# Reading a Binding Site One Swap at a Time: A Minibinder Against a MarR-Type Domain

## The target and its site

The target is a MarR-type HTH domain from Pseudomonas, a member of a family best known as DNA-binding transcription regulators.

Target sequence: MLDLKNTVAQRQAMQSFFFGYQAFTAKADEMLSRRGFSRVHQRILFFVAGSPGISHKELLEALGVTKQAANPPVRQLIEKDMLVVESDAEDKRKRKLRLTSHGAKLEQLLRREQVKLLQRAFDEAGEAAVEGWMKINQTLAGQERQRESSRKDGST

The binder is a minibinder, a small helical protein of 85 residues.

Starting binder sequence: SLRRATFSEFVRSVRNAFQYFSLIFYNDDDGDGLDDYYEVLLETAADYYAVGQPEYAQVFLDLADAVKRGDIEEFRRILERLEAQ

Predicted structure:
Amino acid sequence: MLDLKNTVAQRQAMQSFFFGYQAFTAKADEMLSRRGFSRVHQRILFFVAGSPGISHKELLEALGVTKQAANPPVRQLIEKDMLVVESDAEDKRKRKLRLTSHGAKLEQLLRREQVKLLQRAFDEAGEAAVEGWMKINQTLAGQERQRESSRKDGST
Amino acid sequence: SLRRATFSEFVRSVRNAFQYFSLIFYNDDDGDGLDDYYEVLLETAADYYAVGQPEYAQVFLDLADAVKRGDIEEFRRILERLEAQ
Repeated sequence: MLDLKNTVAQRQAMQSFFFGYQAFTAKADEMLSRRGFSRVHQRILFFVAGSPGISHKELLEALGVTKQAANPPVRQLIEKDMLVVESDAEDKRKRKLRLTSHGAKLEQLLRREQVKLLQRAFDEAGEAAVEGWMKINQTLAGQERQRESSRKDGST
Repeated sequence: SLRRATFSEFVRSVRNAFQYFSLIFYNDDDGDGLDDYYEVLLETAADYYAVGQPEYAQVFLDLADAVKRGDIEEFRRILERLEAQ
């Protein structure tokens, strides 16, 4: 049982998270780098795959980054024929994003590799550990969403 | 690495440039995205000069000018002329 009042325990917990994440991304990073892409490109592919027809604004909100940080990788994915831009049927001024067949294939390949790694780890760790892992990550994500909402709205 | 483009590679680049321009044109509240993209298109033109394709470079200078003016219809007409060949 970790007691995070102890510096050794603090470092062990942080290193476990860092190295687990590094292992989780290692193969995907190799696959991305062969195409001149990075993790931000994978995140874009991931969100567009999950919400076909996502608007530019909605994508920026999902990524949690500025327009300046997101625009270059979005441009690069369009240039490499991974994304297409479509008009909205109801509002012709709106532009929406969808994956091409090539973009969808890349997203699926990356996701399958990472799911493979997760599944092996889940099988070895067992159901209770998986439930705990999910709860911890959902708690962290919820805390970040709360912090982002408070800063954006200016509420106290 | 710089290399010369085939005509079909060049036309695809212009088509993809139009897709990106249309995305930011309709979603760029303060114009910063258009200003940044103008500079990207100038850099692209310089790349075509560097590989000895000044005719393609000139098209990208014309596209950069259309972006600077927010003239999405001129951009589309340039693309349509290329696709008609």

Every structure and every effect on binding described here was computed, by a model that predicts structures and judges their interfaces; nothing was measured.

The site on the target combines helices, strands and loops. Its greasy part includes Ile78, Val85 and Leu97, with His56 alongside. Around it lie positive charges (Lys67, Arg75, Arg93, Arg95) and a small acidic patch (Glu79, Asp81). In the starting model, the binder's helix 1 supplied most of the contacts: its Leu23 sat against His56, Val85 and Leu97 of the target, while Asn16 and Gln19 hydrogen-bonded to the target's backbone. The binder's Asp28 and Asp30, in a loop, paired with the target's Lys67.

Each candidate below was built on the running best. A candidate predicted to be better took over that role; any other was set aside.

## Q19Y, S22R and L23Y

It was Q19Y, S22R and L23Y that were being evaluated, and the resulting binder was predicted to be a far looser binder of the target than the running best. Before the swaps, the binder's Gln19 hydrogen-bonded to the backbone of the target's Val85, Ser22 touched Arg95, and Leu23 filled the greasy patch. The model gave no trustworthy placement afterward, so the new contacts are unknown. One plausible factor is S22R, which put a positive charge where the target already has Arg95.

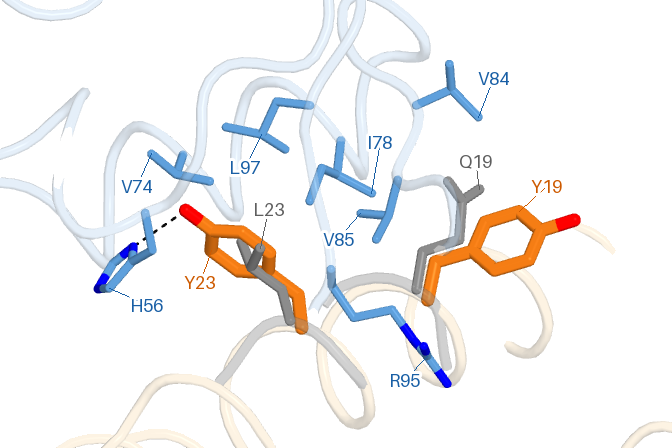
L23Y and Q19Y, with the old side chains in gray, the new ones in orange and target residues including His56, Val85, Arg95 and Leu97 in blue. These views use one predicted model apiece and draw its polar contacts as dashes; the description keeps to bonds found in a majority of the models.

## S22A and L23R

Per the model, binding after S22A and L23R, relative to the running best, moved sharply downward. Ser22 had been a small polar neighbor of the target's Arg95, and Leu23 had rested on His56, Val85 and Leu97. Again the predicted complex was too uncertain to read new contacts from. L23R probably hurt, since a charged side chain is a poor replacement for leucine against valine and leucine, but the two swaps were not separated.

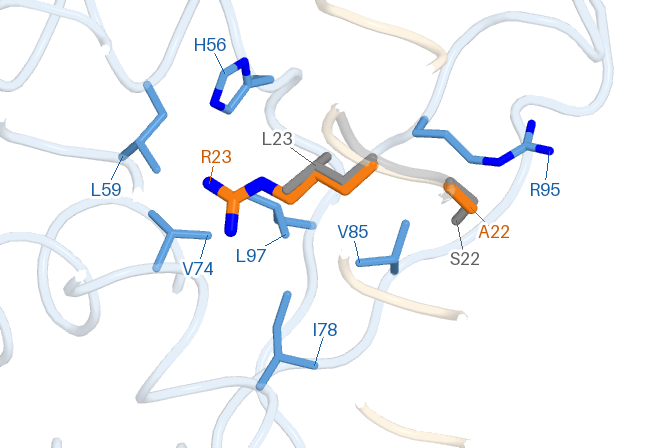
L23R and S22A, laid onto the earlier design's pose, near the target's His56, Val85, Arg95 and Leu97.

## N16R, G33D and D36E

Regarding the target, the variant with N16R, G33D and D36E was predicted to be a better binder than the running best, and it became the new running best. Asn16 had hydrogen-bonded to Asp81 and to the backbone of Ile78 on the target; Arg16 gave those up for a salt bridge with Asp81. Gly33 had made only slight contact, whereas Asp33 paired with the target's Lys67 and hydrogen-bonded to Asn71. Glu36 only grazed Pro72. Opposite charges at positions 16 and 33 probably helped, though the three swaps arrived together. The gain came despite the loss of Gln19's hydrogen bond to Val85's backbone.

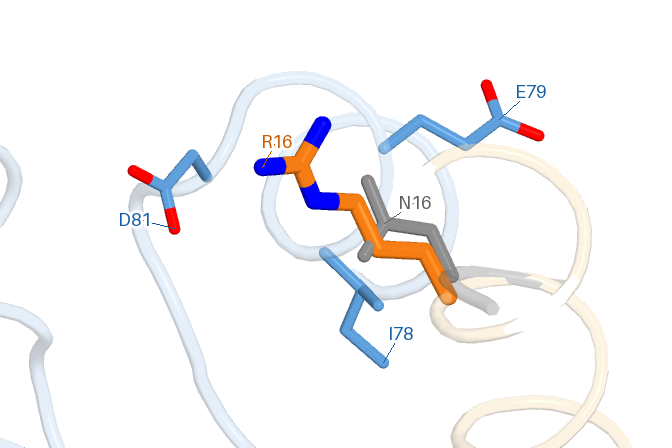
N16R beside the target's Ile78, Glu79 and Asp81.

## Q19R, Y26V and D33E

Q19R, Y26V and D33E — predicted call: far worse. In the running best, the binder's Gln19 lay against the target's Val85, Tyr26 covered Arg93 and Arg95, and Asp33 held Lys67 and Asn71. No dependable pose came back for the variant. D33E kept the negative charge, so charge alone does not account for the fall. Y26V removed an aromatic ring from beside two arginines, which may have contributed.

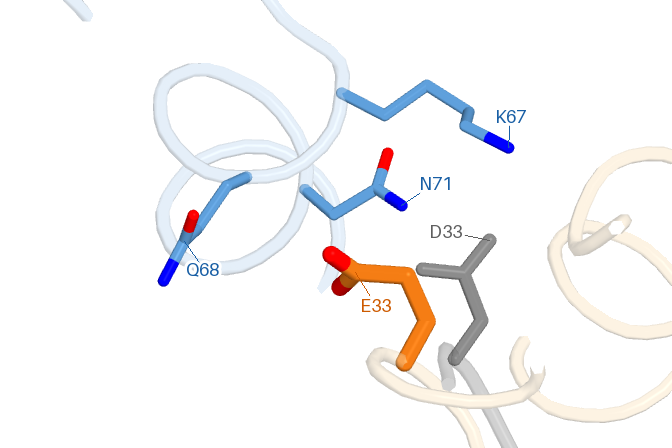
D33E near the target's Lys67, Gln68 and Asn71.

## N27E and D33R

It was N27E and D33R that were being evaluated, and the resulting binder was predicted to be looser on the target than the running best. Asn27 had rested on the target's His56; Glu27 stayed there and added hydrogen bonds to His56 and to the backbone of Lys57. At position 33, the salt bridge with Lys67 and the hydrogen bond to Asn71 vanished, leaving Arg33 with glancing contacts. The binder's Asp30 also lost its salt bridge with Lys67. The likeliest reason is that D33R set a positive charge near a lysine, outweighing what Glu27 gained.

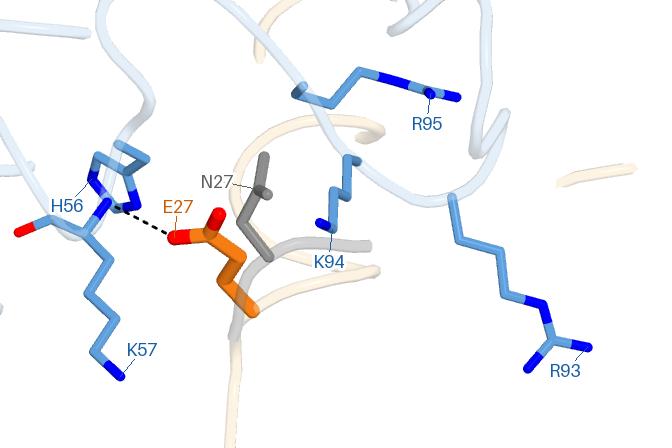
N27E near the target's His56, Lys57, Arg93, Lys94 and Arg95.

## Q19K and S22Q

Per the model, binding after Q19K and S22Q, relative to the running best, moved steeply downward. Lys19 still lay against the target's Val85, as Gln19 had. Gln22 still touched Arg95 but lost the hydrogen bond that Ser22 had made to it. Elsewhere, the binder's Arg16 gained a hydrogen bond to the backbone of Glu79, and Arg76 no longer crowded Arg95 with like charge. The lost Ser22 hydrogen bond may be part of the story, but these contacts do not fully explain so large a drop.

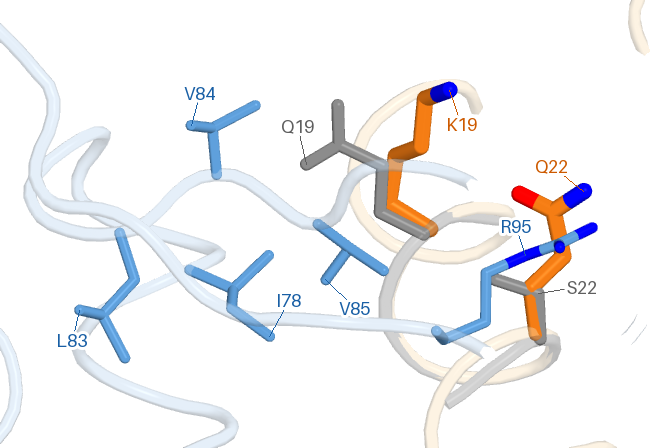
Q19K and S22Q near the target's Ile78, Leu83, Val84, Val85 and Arg95.

## N27K and E36D

Regarding the target, the variant with N27K and E36D was predicted to be a worse binder than the running best. Lys27 still rested on the target's His56, as Asn27 had, but it now lay close to Lys67. Asp36 lost even the slight touch on Pro72 that Glu36 had made. The binder's Arg16 gained a hydrogen bond to Glu79's backbone, without rescuing the result. Repulsion between Lys27 and the target's Lys67 is the probable cause.

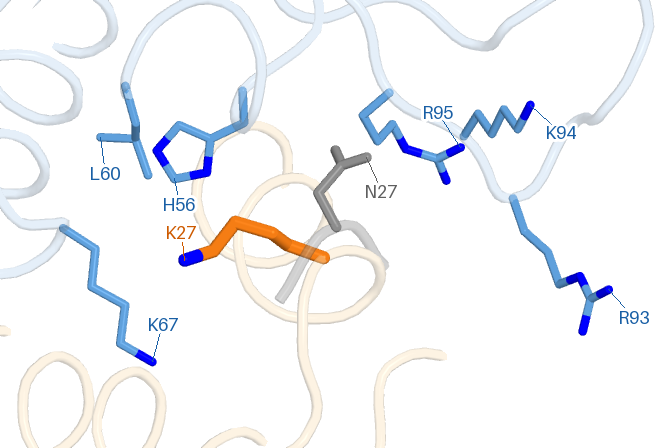
N27K near the target's His56, Leu60, Lys67, Arg93, Lys94 and Arg95.

## L23N, Y26T and N27Q

L23N, Y26T and N27Q — predicted call: far worse. These swaps touched three neighbors on helix 1: Leu23 in the greasy patch, Tyr26 over the target's Arg93 and Arg95, and Asn27 on His56. The model could not settle on a pose, so the replacements' contacts cannot be described. A polar asparagine in place of leucine beside Val85 and Leu97 is a likely contributor, but the others cannot be cleared.

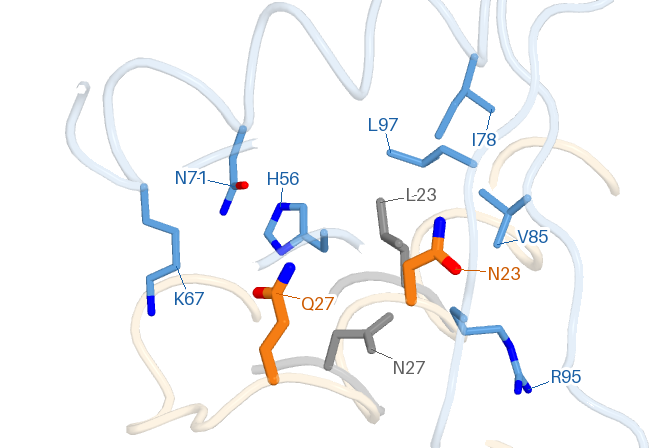
L23N and N27Q, laid onto the earlier design's pose, near target residues including His56, Lys67, Val85 and Leu97.

## Q19M, L23I and Y26G

It was Q19M, L23I and Y26G that were being evaluated, and the resulting binder was predicted to be far looser on the target than the running best. Met19 actually spread over more of the target, reaching Ile78 and Val84 as well as Val85. Ile23 kept His56 and Val85 but exchanged Leu97 for Arg95. Gly26 retained only a trace of Tyr26's contact with Arg93 and lost Arg95. The binder's Asn27 and Asp33 also lost their packing on His56 and Lys67. Removing the whole Tyr26 side chain probably cost more than the added methionine contacts returned.

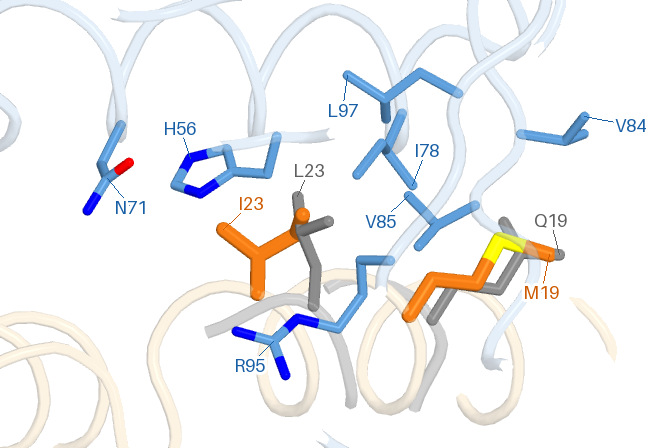
L23I and Q19M near target residues including His56, Ile78, Val85, Arg95 and Leu97.

## S22N, D28Y and V40A

Per the model, binding after S22N, D28Y and V40A, relative to the running best, moved far downward. Asn22 kept both the packing and the hydrogen bond that Ser22 had made with the target's Arg95. Tyr28 lost the slight touch that Asp28 had on Lys67, and Ala40 kept little of Val40's contact with Arg75. Gln19 regained its hydrogen bond to Val85's backbone, while Asp33 lost its packing on Lys67. The smaller alanine offers less surface to Arg75, a modest loss that hardly explains the whole fall.

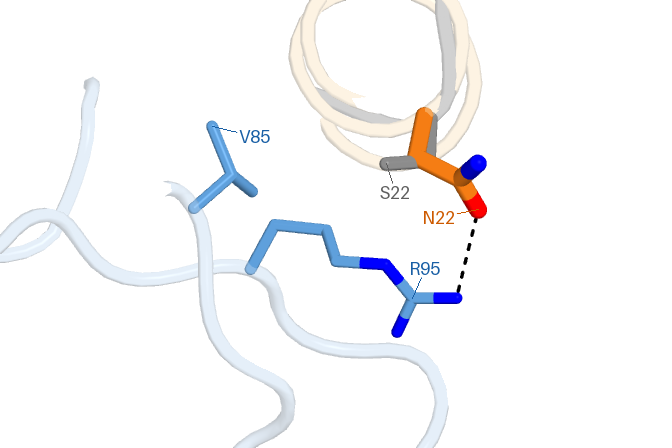
S22N near the target's Val85 and Arg95.

## R16D, S22D and Y26Q

Regarding the target, the variant with R16D, S22D and Y26Q was predicted to be a far worse binder than the running best. Asp22 formed a salt bridge with the target's Arg95, and Gln26 still lay against Arg93 and Arg95. Gln19 gained contact with Ile78 and a hydrogen bond to Val85's backbone. Against this, Asp16 lost Arg16's salt bridge with Asp81. The likely cost was at position 16, where a negative charge now faced the target's acidic patch.

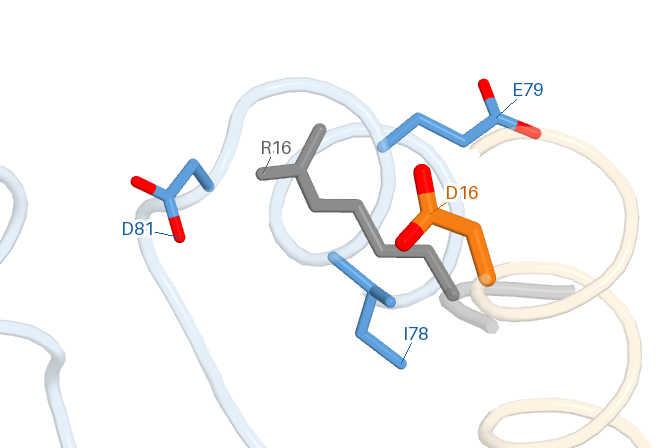
R16D beside the target's Ile78, Glu79 and Asp81.

## Q19I and V40E

Q19I and V40E — predicted call: far worse. Gln19 had lain against the target's Val85, and Val40 against Arg75. No reliable pose was produced, so neither new contact can be described. On simple chemistry, isoleucine might suit a valine and glutamate might suit an arginine, so the outcome remains unexplained by the contacts.

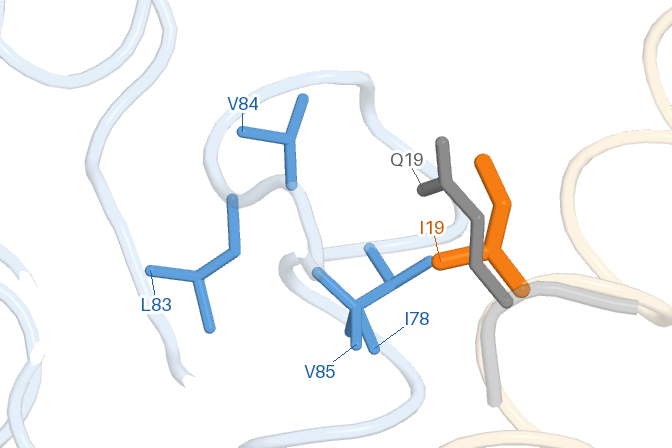
Q19I near the target's Ile78, Leu83, Val84 and Val85.

## Y20P and L23A

It was Y20P and L23A that were being evaluated, and the resulting binder was predicted to be far looser on the target than the running best. Tyr20 had covered the target's Arg75 and Ile78, and Leu23 had filled the greasy patch. The modelled complex was again too uncertain to interpret. Proline tends to disrupt a helix, and position 20 lies within helix 1, so damage to the binder's own shape is a reasonable suspicion; L23A also removed greasy bulk.

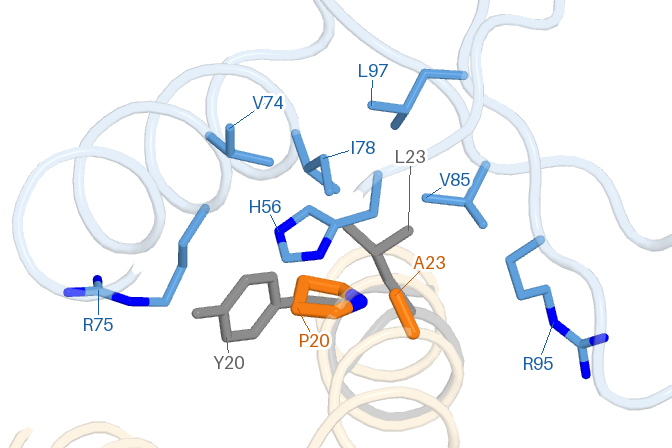
L23A and Y20P, laid onto the earlier design's pose, near target residues including His56, Arg75, Ile78, Val85 and Leu97.

## L23R and I24V

Per the model, binding after L23R and I24V, relative to the running best, moved far downward. Leu23 had its usual place on the target's His56, Val85 and Leu97, while Ile24 merely brushed Asn71. The new pose could not be trusted. Since I24V is a mild change at a lightly used position, the charged arginine in the greasy patch is the likelier problem, though the pair was not split.

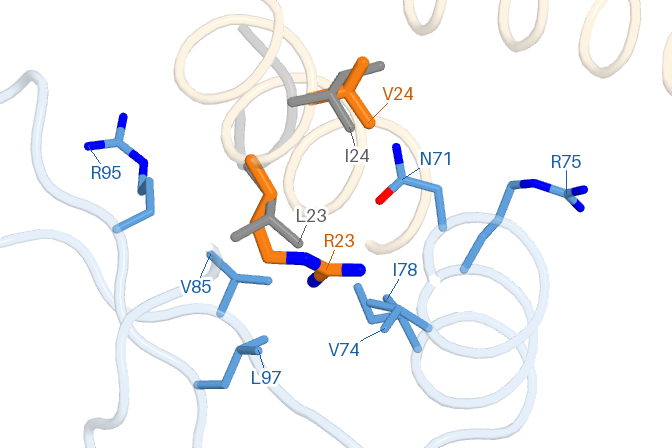
L23R and I24V, laid onto the earlier design's pose, near target residues including Asn71, Ile78, Val85, Arg95 and Leu97.

## R16A, I24S and N27Q

Regarding the target, the variant with R16A, I24S and N27Q was predicted to be a far worse binder than the running best. Ala16 still touched Ile78 and Glu79 on the target, but the salt bridge with Asp81 was gone. Ser24 lost Ile24's faint contact with Asn71. Gln27 kept its place on His56 and added a hydrogen bond, and Gln19 gained contact with Ile78. Losing the charge pair at position 16 is the most visible cost.

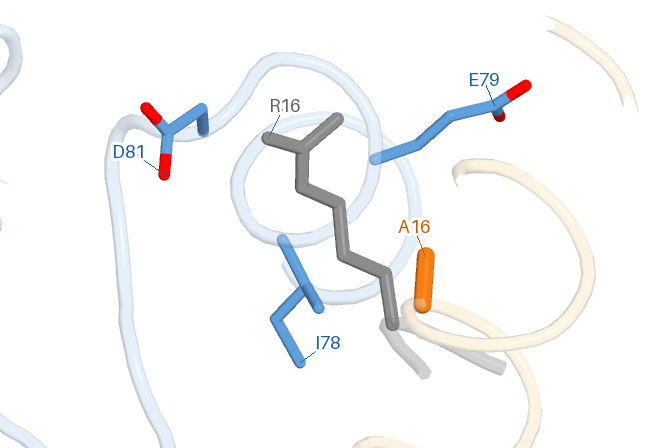
R16A beside the target's Ile78, Glu79 and Asp81.

## F25Y and N27S

F25Y and N27S — predicted call: better. This candidate became the running best. Position 25 had no steady contact with the target before or after. Ser27 stayed against the target's His56, as Asn27 had, and added a hydrogen bond to it. That bond cannot be the full reason, because Glu27 and Gln27 made one too in candidates that fell. Serine's small size may suit the spot, but F25Y came along and its share is unknown.

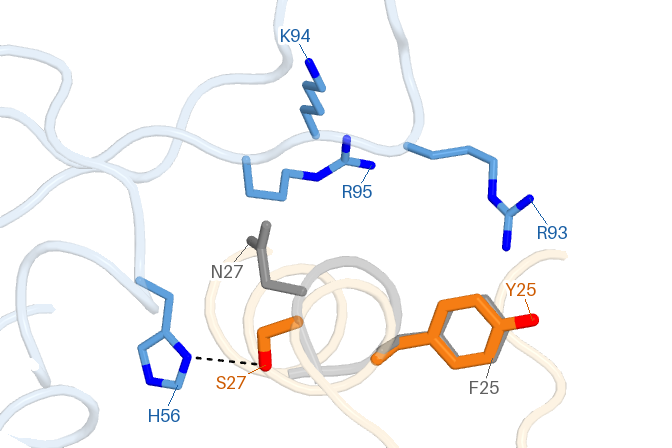
N27S and F25Y near the target's His56, Arg93, Lys94 and Arg95.

## L23A and S27Y

It was L23A and S27Y that were being evaluated, and the resulting binder was predicted to be far looser on the target than the running best. Leu23 had covered His56, Val85 and Leu97, and Ser27 had hydrogen-bonded to His56. No firm pose emerged. The swaps shrank a greasy side chain and placed a bulky ring where a small polar one had been; either change in size could have hurt.

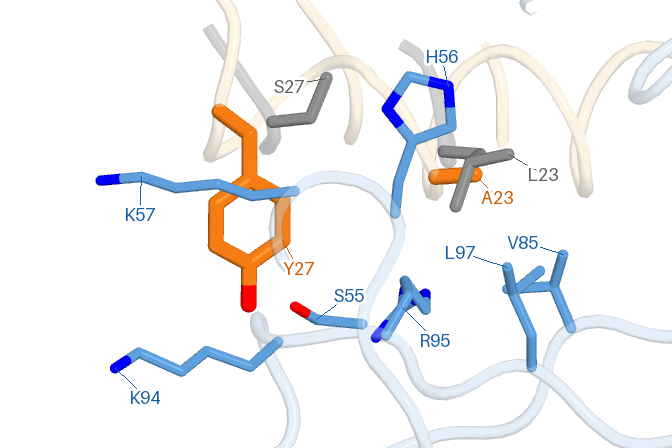
L23A and S27Y near target residues including His56, Lys57, Val85, Arg95 and Leu97.

## Q19N and Y37W

Per the model, binding after Q19N and Y37W, relative to the running best, moved far downward. Asn19 touched Ile78 as well as Val85 on the target and hydrogen-bonded to Val85's backbone, and Trp37 stayed on Arg75 as Tyr37 had. Elsewhere, the binder's Ser22 lost its hydrogen bond to Arg95 and Asp33 its packing on Lys67, while the salt bridge to Lys67 passed from Asp28 to Asp29. The local contacts looked no poorer, so the size of the drop is not explained by them.

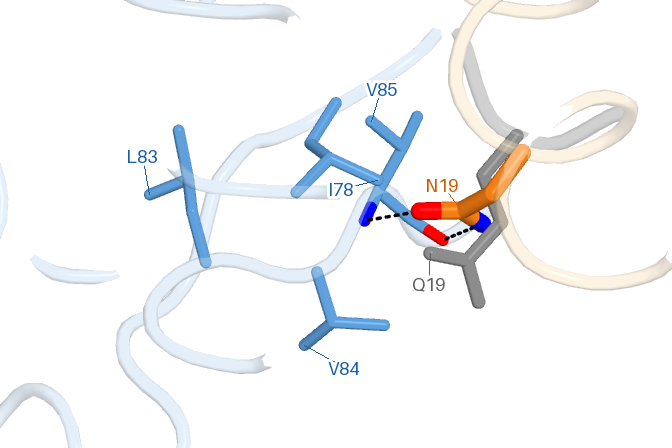
Q19N near the target's Ile78, Leu83, Val84 and Val85.

## The best design

The overall best was the candidate with F25Y and N27S, which also carried N16R, G33D and D36E. It was predicted to bind better than the starting design.

Final binder sequence: SLRRATFSEFVRSVRRAFQYFSLIYYSDDDGDDLDEYYEVLLETAADYYAVGQPEYAQVFLDLADAVKRGDIEEFRRILERLEAQ

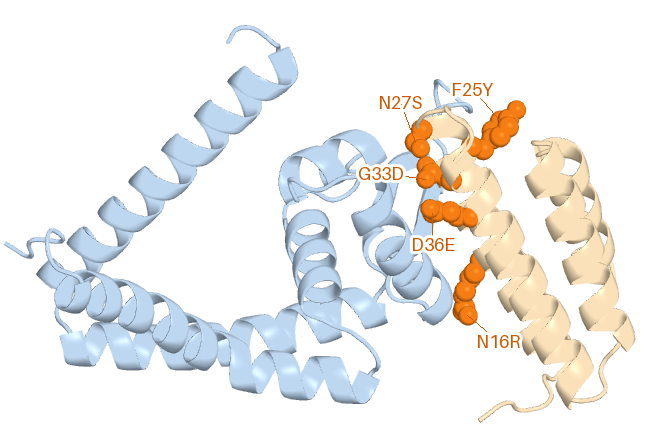
The whole final complex, with the target in pale blue, the binder in pale orange and the side chains that differ from the start as orange spheres.

## What this target wants from a binder

The predictions favor a greasy anchor at binder position 23, where leucine meets the target's His56, Val85 and Leu97. Tyrosine, arginine, asparagine, isoleucine and alanine all appeared there in candidates that fell far, though always beside other swaps.

Charge should complement the target. Arginine at position 16 suits Asp81, and both aspartate and alanine there accompanied large losses. Aspartate at position 33 suits Lys67; arginine came with a loss, and even glutamate, with the same charge, sat in a failing trio. At position 27, small, uncharged serine is favored beside His56, and lysine near Lys67 is best avoided.

Tyrosine at position 26, over Arg93 and Arg95, and serine at position 22, by Arg95, are best kept: every replacement tried came with a large predicted loss. The same holds for glutamine at position 19, even where substitutes gained contacts. Because none of these swaps was tested alone, this is advice to be cautious rather than proof that each residue is essential.

The broader lesson is that more contacts did not guarantee a better prediction. This site appears to reward a greasy center, correctly paired charges around it, and restraint along helix 1.